Side-chain swaps in an antibody Fv designed against ParB

The target is the chromosome partitioning protein ParB from Alphaproteobacteria.

Target sequence: MMNEVLVRLDEIYVPVKLRKTLDEAEIEKIAESVMAEEAQRPVQVRQGKGRYVLISGLNQLEAVRALGEDTIQALIVQARRT

Starting Fv, numbered sequentially along each chain: VH: QVQLQESGPGLVKPSETLSLTCTVSGGSISSRIAFWGWIRQPPGKGLEWIGSIHFTGSTNYNPSLKSRVTISVDTSKNQFSLKMNSMTAADTAVYYCARIIFLHIYVDGSTIGPWINYWGQGTLVTVSS VL: QSALTQPPSVSGAPGQRVAISCTGSSANIGAGNAVHWYQQLPRTAPKLLIYGNDLRPSGVPDRFSGSQSGTSASLVITGLQPEDEADYFCQSYDSSLNANVFGTGTKVTVL

This is the structural model for those sequences.
């Protein structure tokens, strides 16, 4: 399974197709959960050319951004075990 | 579902102060991503943004109106309000309260917001002696 | 004054395609600020039709679509219906004014 890593928000590219998953009510719910210090689900990314590419978790990413954070926990989907 | 309702007088005399209140229901005014705004529309004309407020009290005003506009918020009542001084006939309009969303989706420094996802029904304010 | 320019009116027969332009500047649309569109039916409040250039809120038919290029944006209505007769406004953010700006508005008439 993949390990969680801390990734800078400005290194994550958001594909246009994921914009349709935007849900402002979910973003606010996640932001409240983060402020309450509850466990958070990492976003999923893959390694792209020069940047990570978001696979899932747009609402999580936007909630973290709305709180003013510059990093987020991520799972790199295509990472290989050694 | 968030709903917005304007209340206040429909008639204001020239030089006097307009005071409107917007009541938010179906959701909380305390939101990190929402701004609460006022927009007006003179009869038969276009839309003009007046200003907005975050639940923390932070405001942003239309530069052309800033000298005579004050927006405030009362989180305990789930309400926000508009005061506009020195009203003239040119201020006759339908006044809308609005929920405005601001999100950052683009990595290149561009933003998707702000946009208005909910509007009040509007209230006509006539400035007449 | 408005910072975004739209044609005053457009018209089409039922089933036809109409397009509404929204022309801005380097301070708003050209600064990379997204364009949003509102439909205002007669004697009603505006409602959100398109946000983020091309995203449709739930309940908006797919015959409404938006696009953006350079300093301009476009709203396209295909399969025009009588109930689409309304005023349409674009909106963006102006970075130089630190202000929300609306388009001049377009009346769509269904013939």
């Amino acid at each position: 399974m993949m390990n969680e890593v801390l990734v800078r928000l400005d290194e994550i590219y958001v594909p246009v197709k994921l914009r349709k998953t935007l849900d402002e009510a979910e973003i606010e719910k996640i932001a409240e959960s983060v402020m309450a210090e509850e466990a958070q689900r990492p976003v999923q990314v893959r390694q792209g050319k020069g940047r990570y590419v978001l696979i899932s978790g747009l609402n999580q990413l936007e909630a973290v951004r709305a709180l003013g954070e510059d990093t987020i926990q991520a799972l790199i989907v295509q990472a290989r075990r050694t | 579902q968030v709903q917005l309702q304007e209340s206040g007088p429909g008639l204001v005399k020239p030089s006097e102060t307009l005071s409107l209140t917007c009541t938010v229901s179906g959701g909380s005014i305390s939101s990190r991503i929402a701004f609460w705004g006022w927009i007006r529309q003179p009869p038969g004309k276009g839309l003009e943004w007046i200003g907005s407020i975050h639940f923390t009290g932070s405001t942003n005003y239309n530069p052309s109106l800033k000298s005579r506009v004050t927006i405030s918020v009362d989180t305990s009542k789930n309400q926000f309000s508009l005061k506009m001084n020195s009203m003239t006939a040119a201020d006759t309009a339908v006044y809308y309260c609005a929920r405005i969303i601001f999100l950052h989706i683009y990595v290149d420094g561009s933003t998707i917001g702000p946009w208005i996802n909910y509007w009040g029904q509007g209230t006509l304010v006539t400035v007449s002696s | 004054q408005s910072a975004l320019t739209q044609p005053p009116s457009v018209s089409g027969a039922p089933g036809q395609r109409v397009a509404i332009s929204c022309t801005g500047s380097s301070a708003n649309i050209g600064a990379g600020n997204a364009v949003h569109w509102y439909q205002q039916l007669p004697r009603t409040a505006p409602k959100l039709l398109i946000y983020g250039n091309d995203l449709r809120p739930s309940g908006v038919p797919d015959r409404f679509s938006g696009s953006q290029s350079g300093t301009s944006a476009s709203l396209v209505i295909t399969g025009l219906q009588p109930e689409d007769e309304a005023d349409y406004f674009c909106q963006s953010y102006d970075s130089s004014l630190n202000a929300n700006v609306f388009g001049t508005g377009t009346k769509v008439t269904v013939l």

All structures and outcomes here are computed predictions, plausible but untested by experiment.

Round 1 tries heavy I33N+L103M, which is predicted to weaken binding greatly. In the starting design, heavy Ile33 rests against target Glu24, Ile27 and Glu28, and heavy Leu103 against target Leu22 and Ile27. The variant cannot be placed reliably on ParB. A polar asparagine may suit this partly greasy patch badly, though the more flexible methionine could also be responsible.

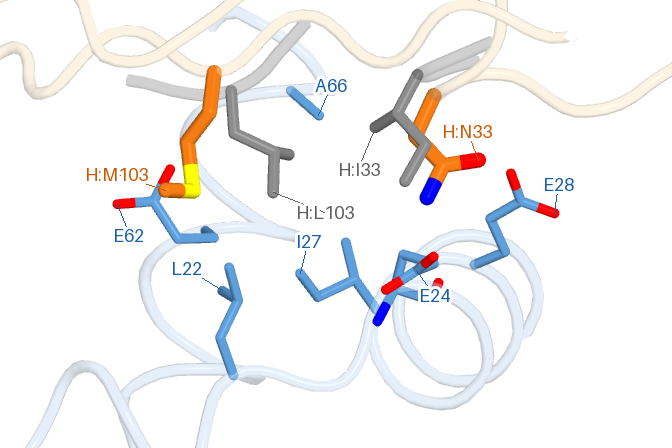
Heavy I33N+L103M is overlaid on the earlier pose near target Leu22, Glu24, Ile27 and Glu28, with old side chains gray, new ones orange and target residues blue. Each close-up shows one of several predicted models, with close polar atoms joined by dashes; the discussion ignores those that don't recur across predictions.

In round 2, heavy I105F + light Y51I gives a far poorer predicted binder. Heavy Ile105 normally nestles among target Val14, Arg19 and Leu22, while light Tyr51 only grazes target Leu22. Phenylalanine may be too bulky for the isoleucine's niche, but the variant's position is too uncertain to confirm that.

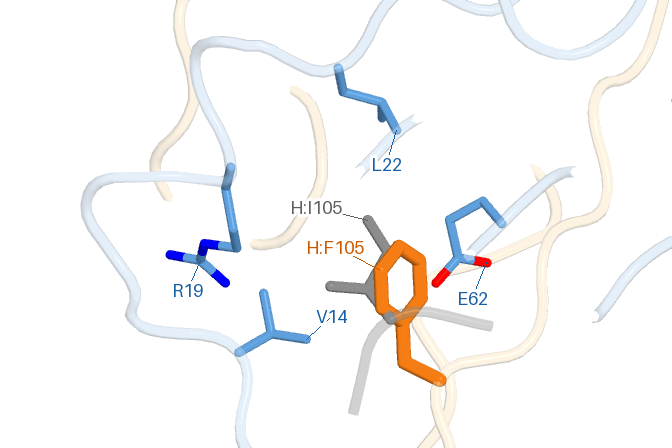
Heavy I105F is overlaid on the earlier pose beside target Val14, Arg19, Leu22 and Glu62.

Round 3, heavy S31M+Y106A, is predicted to impair binding severely. Methionine lacks the hydroxyl that lets heavy Ser31 hydrogen-bond to target Glu28. Heavy Tyr106 has no lasting contact with ParB, so any cost of alanine there probably comes through the shape of CDR-H3. No dependable complex emerges to show new contacts.

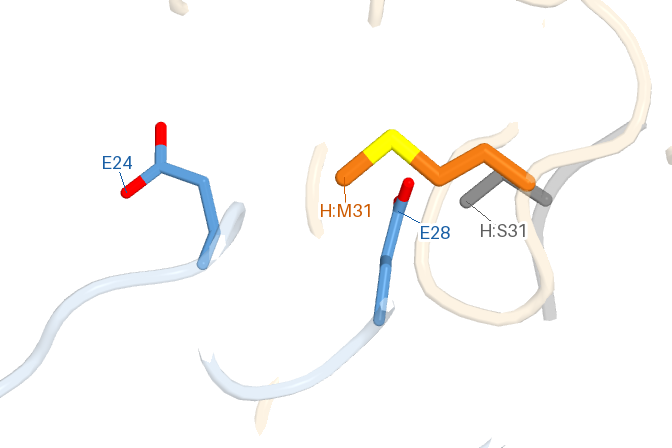
Heavy S31M is superimposed on the earlier pose next to target Glu24 and Glu28.

With heavy I33V + light Y51A in round 4, predicted binding is much weaker. Valine is just one carbon smaller than the isoleucine lying against target Glu24, Ile27 and Glu28, which might mean that the fit is exacting. However, alanine also removes a whole framework ring near target Leu22, and the variant has no clear binding position.

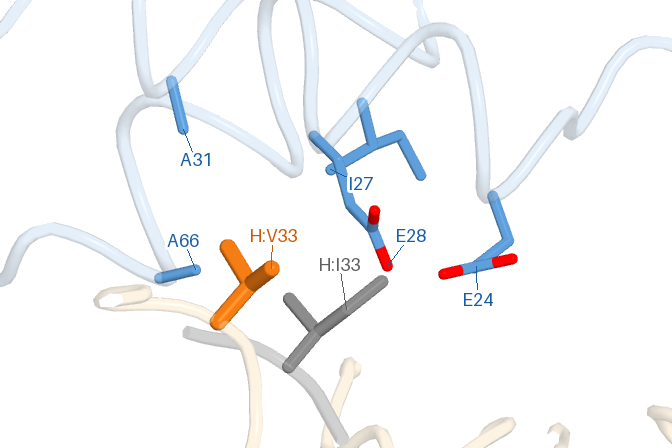
Heavy I33V is shown with target Glu24, Ile27, Glu28 and Ala31.

Round 5 brings heavy Y106L + light G52R, a much poorer predicted binder. Heavy Tyr106 has no stable target contact to lose, but light Gly52 sits just within reach of target Arg19. An arginine there could crowd and repel that residue, although this is an inference from the starting structure, since the variant's placement is unreliable.

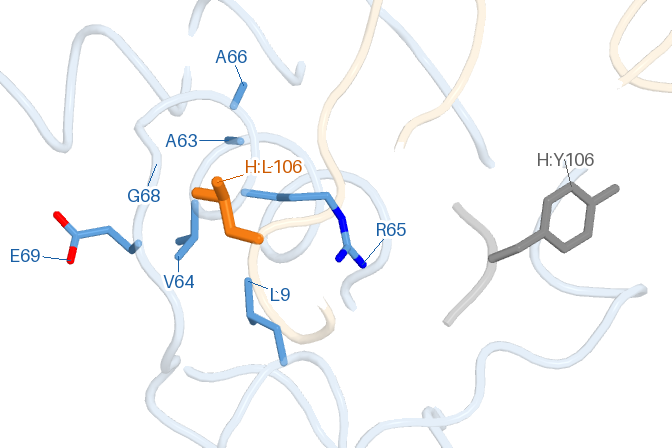
Heavy Y106L is overlaid on the earlier pose near target Val64, Arg65 and Ala66.

Heavy I33R+A34P, in round 6, is predicted to weaken binding sharply. A long, charged side chain replaces the compact isoleucine beside target Ile27, and the nearby target Glu24 and Glu28 apparently do not compensate. Heavy Ala34 makes no regular contact, but proline could distort CDR-H1. The variant finds no convincing fit, and the starting Fv remains the working design.

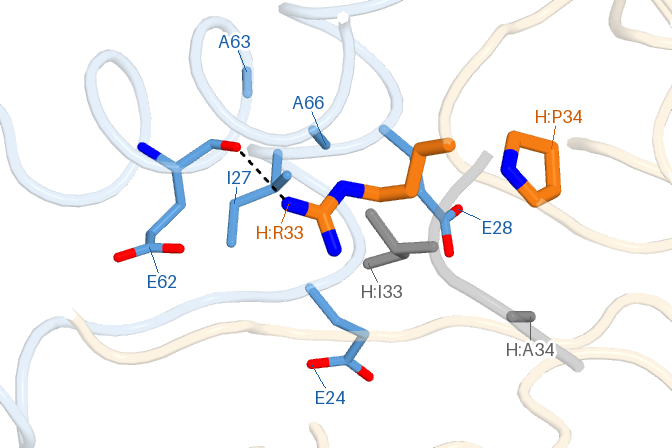
Heavy I33R+A34P appears with target Glu24, Ile27, Glu28 and Ala66.

Round 7 tests heavy Y106H+D108E, which is predicted to strengthen binding. Heavy Asp108 had no consistent contact, whereas Glu108 hydrogen-bonds to target Tyr13 and the backbone of Val16, lies against both residues, and pairs backbone to backbone with target Val14. Glutamate's extra methylene plausibly supplies the reach. Heavy His106 merely brushes target Val14, though it may help reshape the loop.

Elsewhere, heavy Val107 now meets target Val14, and the light Gly52 backbone hydrogen-bonds to target Arg19. In exchange, heavy Ile33 leaves target Ile27, heavy Leu103 leaves target Leu22, and heavy His104 loses its backbone hydrogen bond to target Arg65. Both swaps enter the working design.

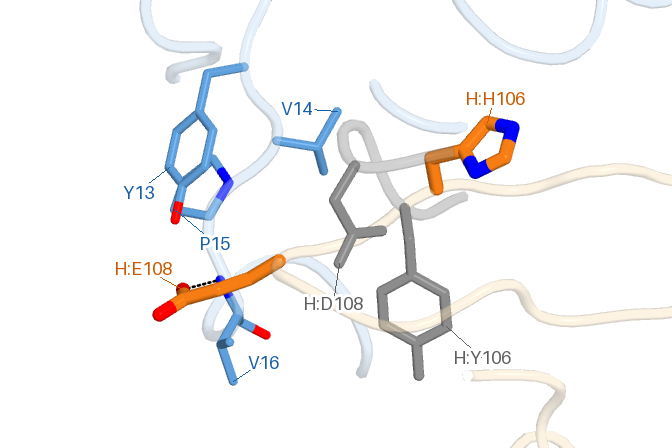
Heavy Y106H+D108E is shown with target Tyr13, Val14, Pro15 and Val16, the old binder overlaid on the new pose.

In round 8, heavy F102K+N117S is predicted to impair binding and is dropped. Little changes locally: heavy position 102 still has no steady partner, and heavy 117 still skims target Glu24. Farther off, contacts with target Leu22, Ile27 and Met35 return, but heavy Glu108 loses its hydrogen bonds to the backbone of target Val14 and Val16. That suggests those bonds outweigh the recovered packing.

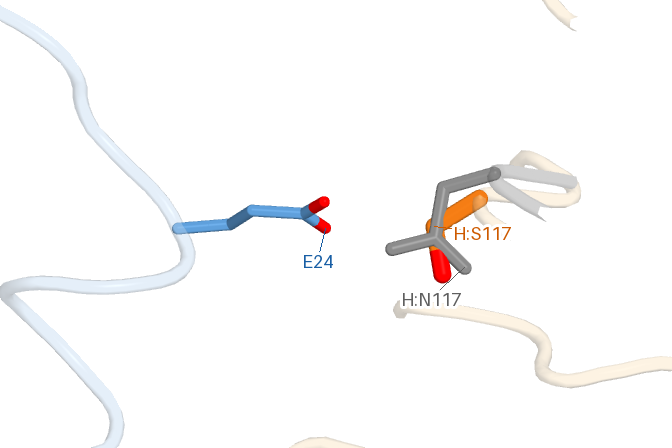
Heavy N117S is shown beside target Glu24.

Round 9, heavy I105P+E108D, yields a far poorer predicted binder. Proline replaces an isoleucine that now leans on target Leu22 and Glu62, and it constrains the loop backbone. Aspartate restores the shorter side chain that earlier failed to engage target Tyr13 through Val16. Either could explain why the complex is no longer well defined.

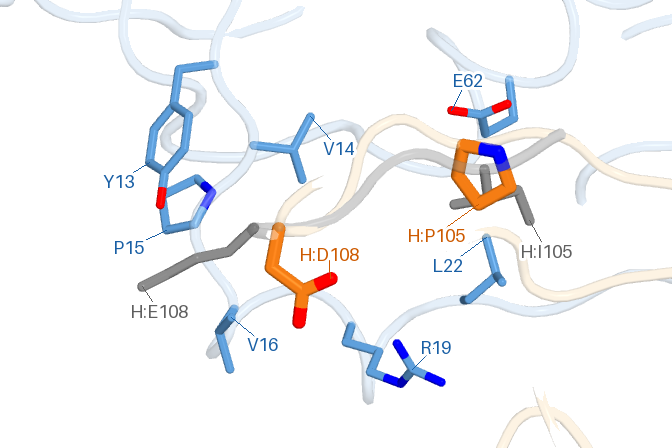
Heavy I105P+E108D appears with target Tyr13 through Val16, Leu22 and Glu62.

Round 10 combines heavy R99Y + light D54Q and is predicted to weaken binding drastically. Heavy Arg99 forms a salt bridge with target Glu28, as light Asp54 does with target Arg19. Neutral replacements can preserve neither, a likely reason the variant has no trustworthy placement, though the two losses cannot be weighed separately.

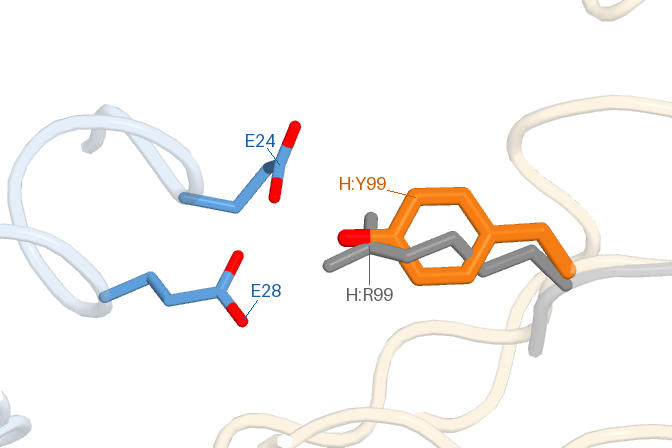
Heavy R99Y is superimposed on the earlier pose near target Glu24 and Glu28.

Heavy R99Q+I112L follows in round 11 and is predicted to impair binding greatly. Glutamine gives up the charge pairing with target Glu28, while leucine alters the branching where heavy Ile112 touches target Leu22. The new contacts are uncertain, but the lost positive charge is a suspect shared with the previous round.

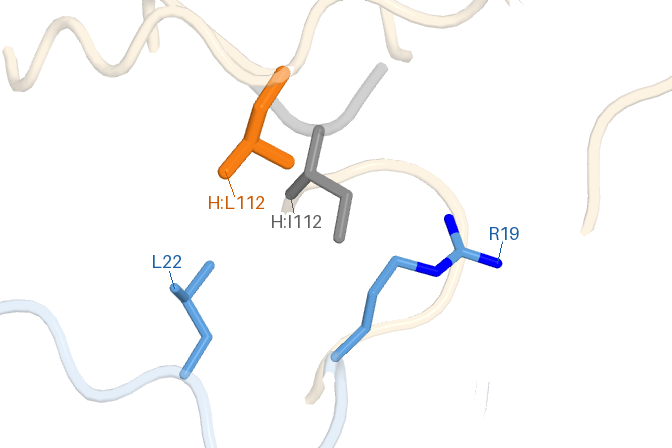
Heavy I112L is shown with target Arg19 and Leu22.

In round 12, heavy R32W+R99K makes a better predicted binder. Heavy Arg32 lay against target Leu67, and tryptophan covers both Leu67 and Met35, a hydrophobic pair that should suit a broad ring. Heavy Lys99 keeps the salt bridge to target Glu28, suggesting that charge matters there more than arginine's shape. Heavy Ile33 also regains target Ile27. Both swaps are carried forward.

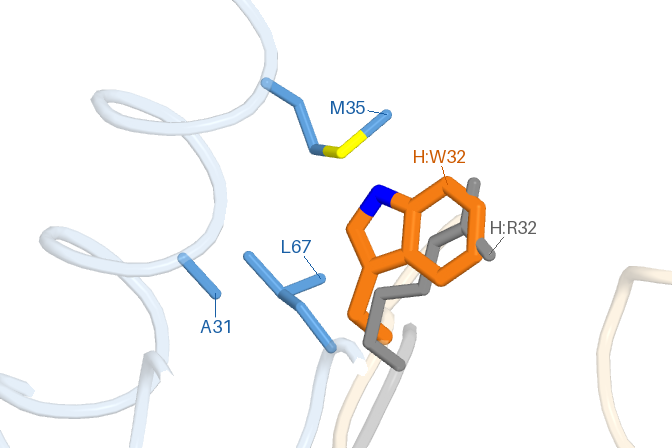
Heavy R32W is shown with target Ala31, Met35 and Leu67.

Round 13 introduces heavy G113W + light Y51K, which is predicted to improve binding. Light Tyr51 only grazed target Leu22 and Glu24, but lysine forms a salt bridge with Glu24, something the earlier isoleucine and alanine could not offer. Heavy position 113 has no persistent contact before or after, although tryptophan might help indirectly. Heavy Ser31 also settles against target Glu28, and heavy Trp32 against target Glu32. The working design takes both swaps.

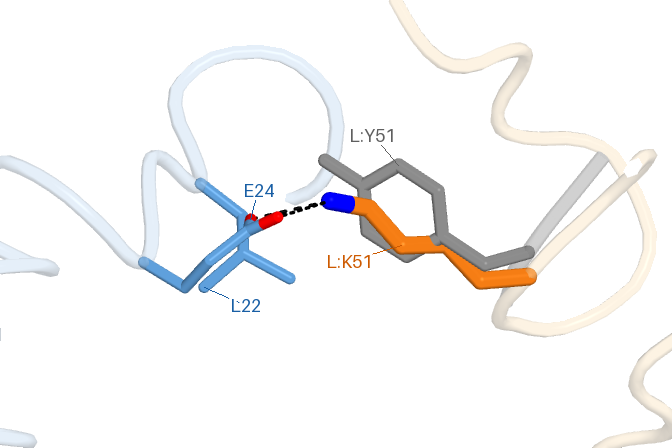
Light Y51K appears beside target Leu22 and Glu24.

With heavy W32Y + light N53K in round 14, predicted binding is essentially unchanged. Tyrosine covers target Ala31, Glu32, Met35 and Leu67 as tryptophan does, so either ring seems acceptable. Light Asn53 hardly reached target Arg19, and lysine puts a like charge close to it without an obvious net cost. Neither swap is kept.

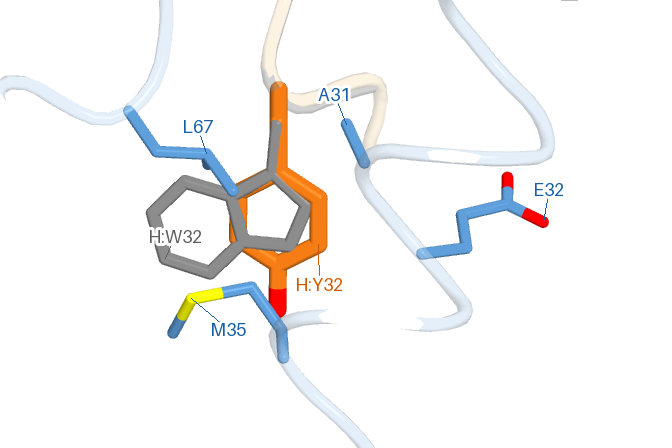
Heavy W32Y is shown with target Ala31, Glu32, Met35 and Leu67.

Round 15 tries heavy I105L+H106W, a much poorer predicted binder. Heavy Leu105 still meets target Leu22 and Glu62, but where heavy His106 rested on target Arg65, tryptophan only brushes Arg65 and Val14. Heavy Trp32 also loses target Glu32, and heavy Glu108 loses target Pro15. The loop may be displaced, though these modest changes do not fully explain so large a drop.

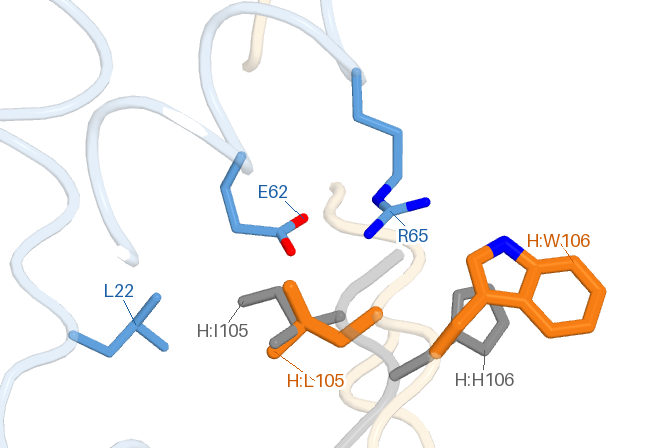
Heavy I105L+H106W appears with target Leu22, Glu62 and Arg65.

The best design overall is the working design from round 13, carrying heavy R32W+R99K+Y106H+D108E+G113W and light Y51K. It is a far better predicted binder than the start, and its interface is modelled with confidence.

Final sequence: VH: QVQLQESGPGLVKPSETLSLTCTVSGGSISSWIAFWGWIRQPPGKGLEWIGSIHFTGSTNYNPSLKSRVTISVDTSKNQFSLKMNSMTAADTAVYYCAKIIFLHIHVEGSTIWPWINYWGQGTLVTVSS VL: QSALTQPPSVSGAPGQRVAISCTGSSANIGAGNAVHWYQQLPRTAPKLLIKGNDLRPSGVPDRFSGSQSGTSASLVITGLQPEDEADYFCQSYDSSLNANVFGTGTKVTVL

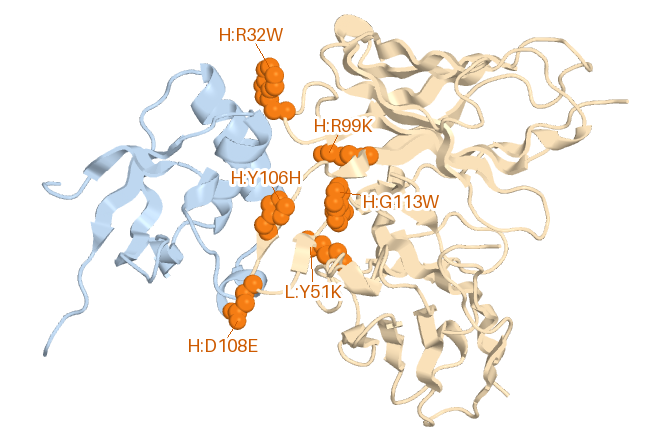
The whole final complex shows ParB in pale blue and the binder in pale orange, with side chains that differ from the start as orange spheres.

Against this face of ParB, the predictions favor complementary charges: lysine or arginine at heavy 99 for target Glu28, lysine at light 51 for target Glu24, and aspartate at light 54 for target Arg19. They also favor glutamate at heavy 108, alongside histidine at heavy 106, to hydrogen-bond along target Tyr13 through Val16. For packing, they prefer an aromatic ring at heavy 32 over target Met35 and Leu67, isoleucine at heavy 33 against target Ile27, and isoleucine at heavy 105 against target Leu22.

The predictions argue against neutralizing the salt bridges, shortening heavy Glu108, removing the heavy Ser31 hydroxyl, or putting a large positive residue at light 52. Every variant that replaces heavy Ile33 or Ile105 also fares badly, even with a similar side chain. Because all the swaps come in pairs, each of these single-position preferences remains an inference.